The target is a PepSY domain-containing protein from Lentisphaerota, possibly a single domain of it: MDQKGIPSDIVRKLMSEYAKCHLSEVDIRPERPSNCNTYLPTLEPCWYVYVPWGDGKIALRSSRVIIMSKATGKILYEGGAGDEG

The starting binder is an antibody Fv: VH: EVQLQESGPSLVKPSQTLSLTCSVTGDSRTQAIWSWIRKFPGNKLEYMGYITFLGSATYHPSLKSRISITRDTSKNQHYLQLSSVTTEDTATYYCANYNLDYWGEGTLVTVSA VL: DIVLTQSPATLSVTPGDSVSLSCRASQSVGTNLHWYQQKSHESPRLLIKYASELESGIPSRFSGSGSGTDFTLSINSVETEDFGMYFCQQGDKLPKTFGGGTKLEIK

In silico complex, binder last:
Amino acid sequence: MDQKGIPSDIVRKLMSEYAKCHLSEVDIRPERPSNCNTYLPTLEPCWYVYVPWGDGKIALRSSRVIIMSKATGKILYEGGAGDEG
Amino acid sequence: EVQLQESGPSLVKPSQTLSLTCSVTGDSRTQAIWSWIRKFPGNKLEYMGYITFLGSATYHPSLKSRISITRDTSKNQHYLQLSSVTTEDTATYYCANYNLDYWGEGTLVTVSA
Amino acid sequence: DIVLTQSPATLSVTPGDSVSLSCRASQSVGTNLHWYQQKSHESPRLLIKYASELESGIPSRFSGSGSGTDFTLSINSVETEDFGMYFCQQGDKLPKTFGGGTKLEIK
Repeated sequence: MDQKGIPSDIVRKLMSEYAKCHLSEVDIRPERPSNCNTYLPTLEPCWYVYVPWGDGKIALRSSRVIIMSKATGKILYEGGAGDEG
Repeated sequence: EVQLQESGPSLVKPSQTLSLTCSVTGDSRTQAIWSWIRKFPGNKLEYMGYITFLGSATYHPSLKSRISITRDTSKNQHYLQLSSVTTEDTATYYCANYNLDYWGEGTLVTVSA
Repeated sequence: DIVLTQSPATLSVTPGDSVSLSCRASQSVGTNLHWYQQKSHESPRLLIKYASELESGIPSRFSGSGSGTDFTLSINSVETEDFGMYFCQQGDKLPKTFGGGTKLEIK
């Protein structure tokens, strides 16, 4: 149950629209996954939103993650998750 | 810090469209979703809807046929339009962020013949 | 819509009294219940978020408790600047809704 901040159903719709992908392709995590290795200088609670790259160009890359403030909905980071070891 | 200010006509005739502007100053980049709320005489508060940074708006079901929320990012402004107003739309109108911790000063709109 | 019922409608107290304001939701909102103060000719001011979290800058004499359907705002030793309207607001389900308010007035 999403108790605080912008709820995940709003985030899913918003991120599907932002990343131009299907709702089913939006993978929302309520906590930083252990293999998400991006630098993020904030302590605030975030949604970790995994979406397709959609461009097909990079041969080797980690998952695409969008990190969004739960409180404000601002995108604080978007890019590779650093999960490609 | 974010500051919000509502502006627009204070008197609107029945059947006309109420149009208000919310001007955002300060560090507006800290907020992605903006809300409109109104307070009727008698202290009843009603959440009217919100707009996201992508321009998509979501409305209270009772207002959906008459309400439009839009934005102009270049001006840091959001707009409320409420069509076909009646005296029952007389209220103080506020803009706010999504979580409702930053509020504008409010503007009283009276609907009267 | 989730209906929030606040009681009492009016509280008449003397400065220094301690008071509790009630907000009851028509269905569970978890802890997604927030408290606001609104003085005459001012916009609402957030006091308590998520049932019990004191907003930055709000005096510690304010506190909140509850979960589910029953919530309480407490003011320990009311000061003269505390008189005004108090509203609860739920954010668990759209549309967001507000209670009808409690007026805190000087006796």

Numbering is sequential along each chain. Antibody residues are marked VH or VL, and unmarked ones belong to the target. The site spans an N-terminal loop through P7, a helix running from I10 to Y18, and a second loop from K70 to I75. CDR-H2 lies along the helix, CDR-H1 follows the second loop, CDR-H3 reaches both loops, and VL meets the N-terminal end. All structures and binding changes here come from computational prediction, with nothing measured.

The first mutant is VH Y98L, in CDR-H3, where the tyrosine rests against I6, P7 and I10. As a result of the substitution, predicted affinity holds about level. Leucine keeps I6 and I10 and gives up P7, while VH T58 gains a hydrogen bond to K13, so an aromatic ring seems dispensable here. The starting design stays.

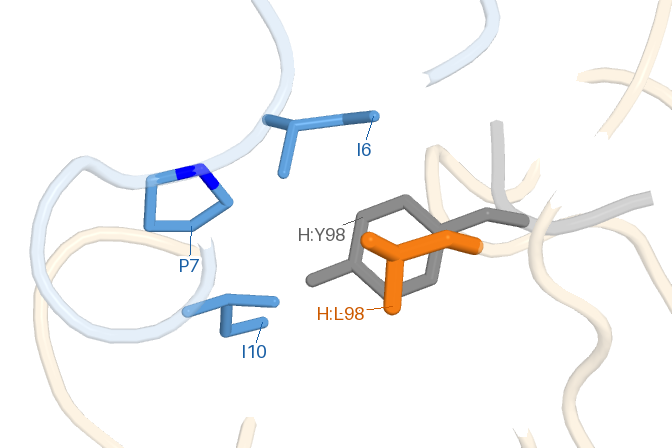
VH Y98L beside I6, P7 and I10, with the old side chain gray, the new one orange and target residues blue. Dashes in these pictures mark polar contacts in a single prediction; the text follows the consensus of the predictions, so the two can differ.

VL K96Y replaces a CDR-L3 lysine that has no lasting contact with the target. It would seem from the model that this leaves affinity lower. The tyrosine only grazes P7 and I10, which does not explain the loss, and it is set aside.

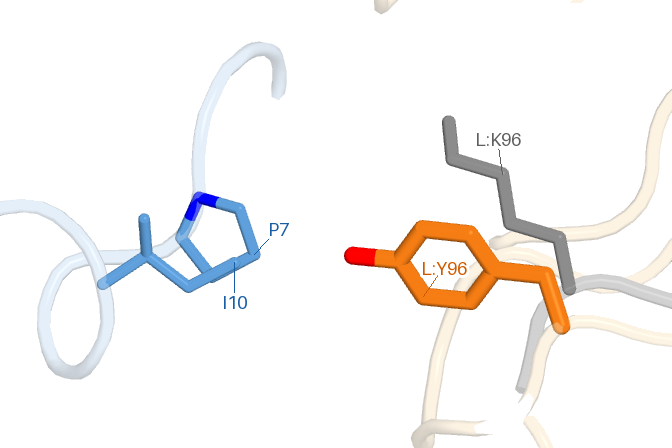
VL K96Y with P7 and I10.

Next comes VH Y50V + Y98R + N99S. VH Y50 leans on I10, VH Y98 covers the I6, P7 and I10 patch, and VH N99 hydrogen-bonds to the A71 backbone. This variant is one to drop, with far weaker predicted binding. No reliable complex emerges. Shrinking one hydrophobic contact and putting a charge into another could both hurt, but the substitutions cannot be separated.

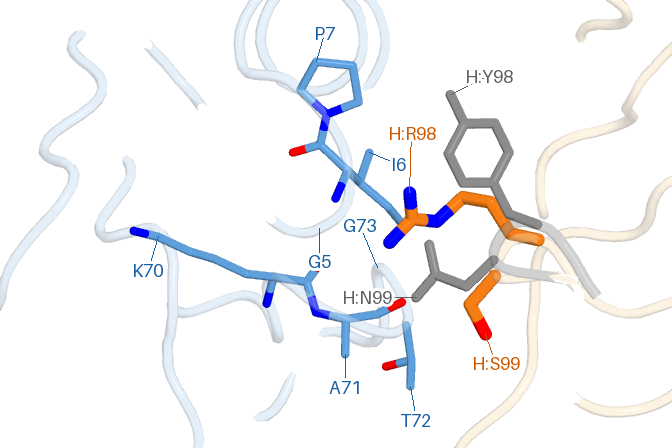
VH Y98R + N99S laid onto the earlier design's pose, near I6, P7 and A71.

VH Y98I again replaces the tyrosine over I6, P7 and I10. Once it is in the sequence, affinity is predicted to be higher, and this becomes the best design so far. Isoleucine contacts I6 and I10, VH N99 adds G5 and a hydrogen bond to the K70 backbone, and VH T58 bonds to K13, though VH T30 loses its bond to T72. Leucine touched the same two residues, so the advantage may lie in finer shape, perhaps in how the neighboring VH N99 settles.

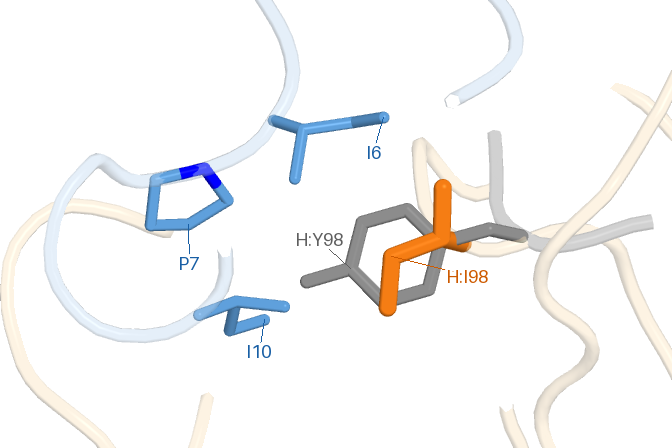
VH Y98I against I6, P7 and I10.

On that background comes VH T30H + VL G91F + VL L94F. VH T30 now only brushes T72 and K74, VL G91 brushes P7, and VL L94 sits against I10. As a result of the combination, modelled affinity decreases. VH H30 makes a backbone hydrogen bond to T72 and VL F91 meets P7, but VL F94 trades I10 for a backbone bond to D9, and VH A32 loses contact with K74. The lost packing may outweigh the gains.

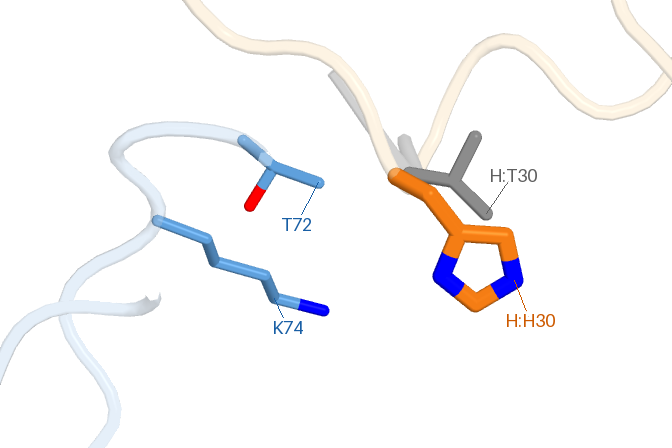
VH T30H near T72 and K74.

VH Q31P changes a CDR-H1 glutamine that lies against T72. It would seem to leave predicted affinity about where it was. Proline makes only glancing contact with T72, and backbone hydrogen bonding to K74 shifts from VH R29 to VH S28 and VH T30. This looks like an even exchange, and the glutamine stays.

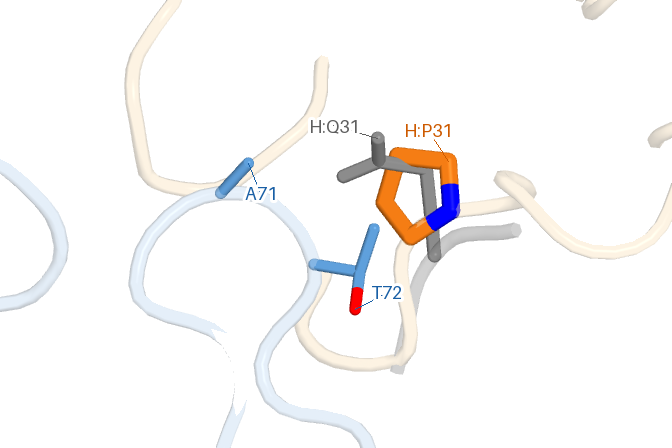
VH Q31P beside A71 and T72.

VH N99R replaces the asparagine that touches G5 and bonds to the backbone of K70 and A71. This one is dropped, as it is expected to bind far worse. The model cannot place the antibody with any certainty. A long, charged side chain probably fits poorly between the two target loops.

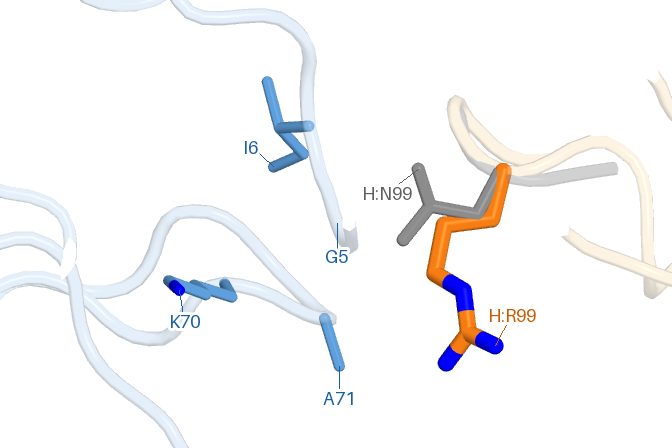
VH N99R with G5, I6, K70 and A71.

In VH I98T + VL T31Q + VL G91N, the outgoing isoleucine contacts I6 and I10, the threonine hydrogen-bonds to D2, and the glycine skims P7. With these in place, computed affinity is lower. VH T98 holds only I6, VL Q31 finds no stable partner, and VL N91 still just skims P7. Losing either the I10 packing or the D2 bonds could account for it.

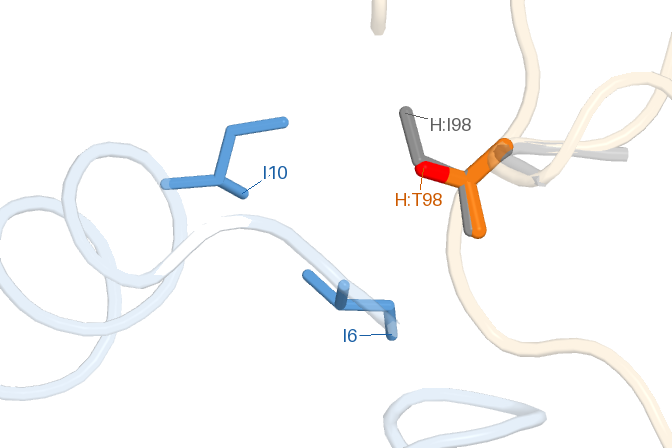
VH I98T next to I6 and I10.

VH N99T again alters the asparagine bridging G5, K70 and A71. As a result, predicted affinity decreases. Threonine scarcely reaches A71, the hydrogen bonds disappear, and VH I98 lets go of I10. The short, branched side chain apparently neither bonds across the gap nor fills it.

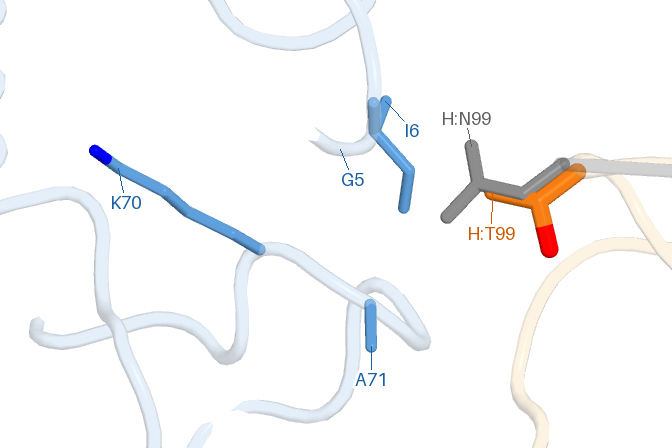
VH N99T with G5, I6, K70 and A71.

VH Y50F + VH I98V + VL E53D trims the tyrosine on I10, the isoleucine on I6 and I10, and the glutamate that forms a salt bridge with K4. These would seem to leave expected affinity far lower. No dependable binding mode is found, so the cause is unclear, though several small losses of reach may add up.

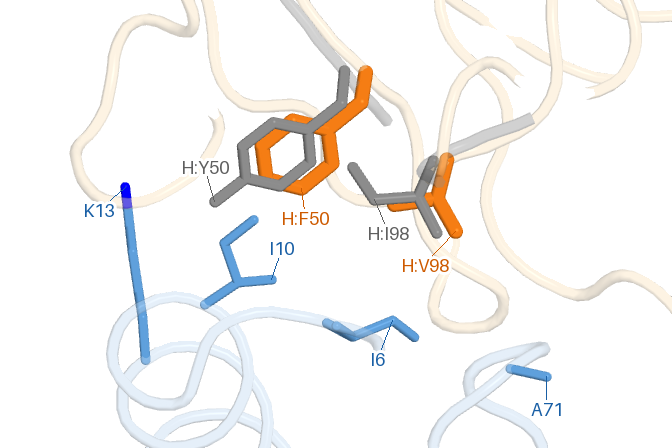
VH I98V and VH Y50F, with I6, I10, K13 and A71.

VH N99L is another substitution of the asparagine that touches G5 and bonds to K70 and A71. The variant is a keeper, predicted to bind better, and is now the best design so far. Leucine cannot make those hydrogen bonds, but it nestles against G5, I6 and A71. Taken with arginine and threonine, this suggests a space that suits an uncharged side chain long enough to span it, with nonpolar packing worth more than the bonds.

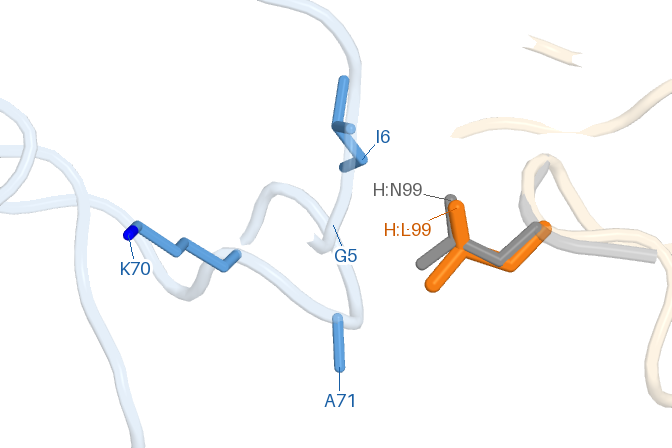
VH N99L among G5, I6, K70 and A71.

Added to that is VH I33W + VL N32Y + VL L94I. VH I33 lightly touches I6, I10, L14 and T72, VL N32 lightly touches D2, and VL L94 contacts I10. Once these are in, affinity is predicted to be far lower, and no trustworthy complex forms. Light contact need not mean spare room: tryptophan may crowd the center of the site, although it is not tested alone.

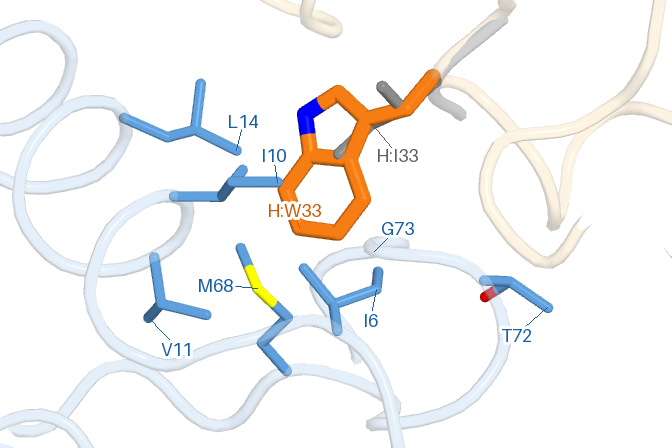
VH I33W laid onto the earlier design's pose, near I6, I10, L14 and T72.

The next mutant is VH Q31P + VH I98L + VL K96Y, replacing the glutamine on T72, the isoleucine on I6 and I10, and the lysine with no regular partner. As a result, predicted affinity increases, making this the best design so far. VH L98 keeps I6 and I10, VH P31 grazes T72, VL Y96 grazes P7 and I10, and VH S28 and VH T30 gain backbone bonds to K74. Singly, on earlier backgrounds, these residues were neutral or harmful. They may depend on each other or on VH L99, but the contacts do not settle which.

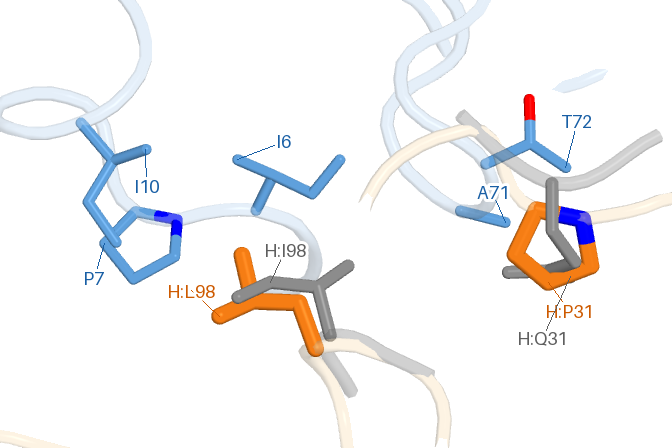
VH I98L and VH Q31P, with I6, P7, I10, A71 and T72.

In VH F53L + VH S56F + VL Y50E, the original phenylalanine lies across L14, Y18 and I75, the serine hydrogen-bonds to E17, and the tyrosine rests on K4 while bonding to the G5 backbone. It would seem that these leave modelled affinity far lower. The complex can no longer be placed reliably, plausibly because two aromatic contacts and a polar anchor go at once.

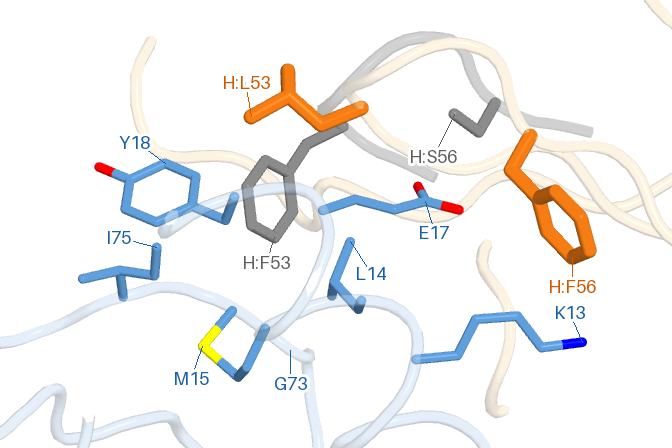
VH F53L + S56F near L14, E17, Y18 and I75.

VH L54Y replaces a CDR-H2 leucine set against L14, E17 and Y18. This variant is dropped, with weaker predicted binding. Tyrosine keeps L14 and Y18 but exchanges E17 for I75, suggesting that the larger ring sits less snugly along the helix.

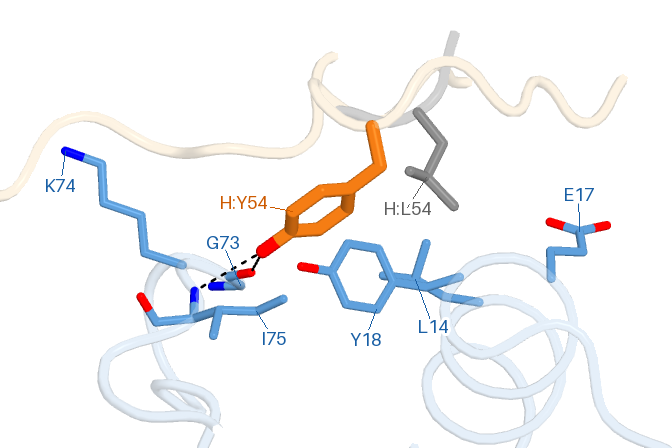
VH L54Y with L14, E17, Y18 and I75.

The best design overall carries VH Q31P + Y98L + N99L and VL K96Y relative to the start, and is predicted to bind far better: VH: EVQLQESGPSLVKPSQTLSLTCSVTGDSRTPAIWSWIRKFPGNKLEYMGYITFLGSATYHPSLKSRISITRDTSKNQHYLQLSSVTTEDTATYYCANLLLDYWGEGTLVTVSA VL: DIVLTQSPATLSVTPGDSVSLSCRASQSVGTNLHWYQQKSHESPRLLIKYASELESGIPSRFSGSGSGTDFTLSINSVETEDFGMYFCQQGDKLPYTFGGGTKLEIK

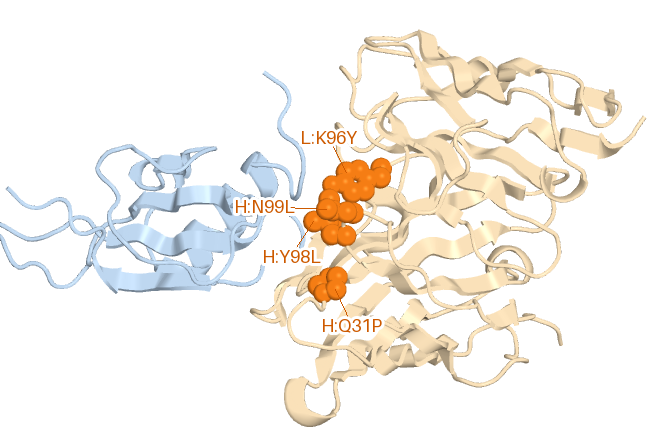
The final complex, with the target pale blue, the binder pale orange and side chains that differ from the start as orange spheres.

The predictions favor a hydrophobic center with polar edges. VH 98 does best with isoleucine or leucine over I6 and I10, depending on its neighbors, and VH 99 with leucine against G5, I6 and A71. VH I33, VH Y50 and VL L94 complete that patch, while an aromatic at VH 53 and leucine at VH 54 cover L14 and Y18. At the edges, the favored design keeps CDR-H1 backbone bonds to T72 and K74, small hydroxyl side chains at VH 56, VH 58 and VL 31 for E17, K13 and D2, and VL Y50 and VL E53 for K4. VH P31 and VL Y96 are favored only in combination.

The clearest things to avoid are arginine or threonine at VH 99 and tyrosine at VH 54. A polar residue at VH 98, extra bulk at VH 33 and shortening the established contacts also look unfavorable, though that evidence comes only from combined mutants.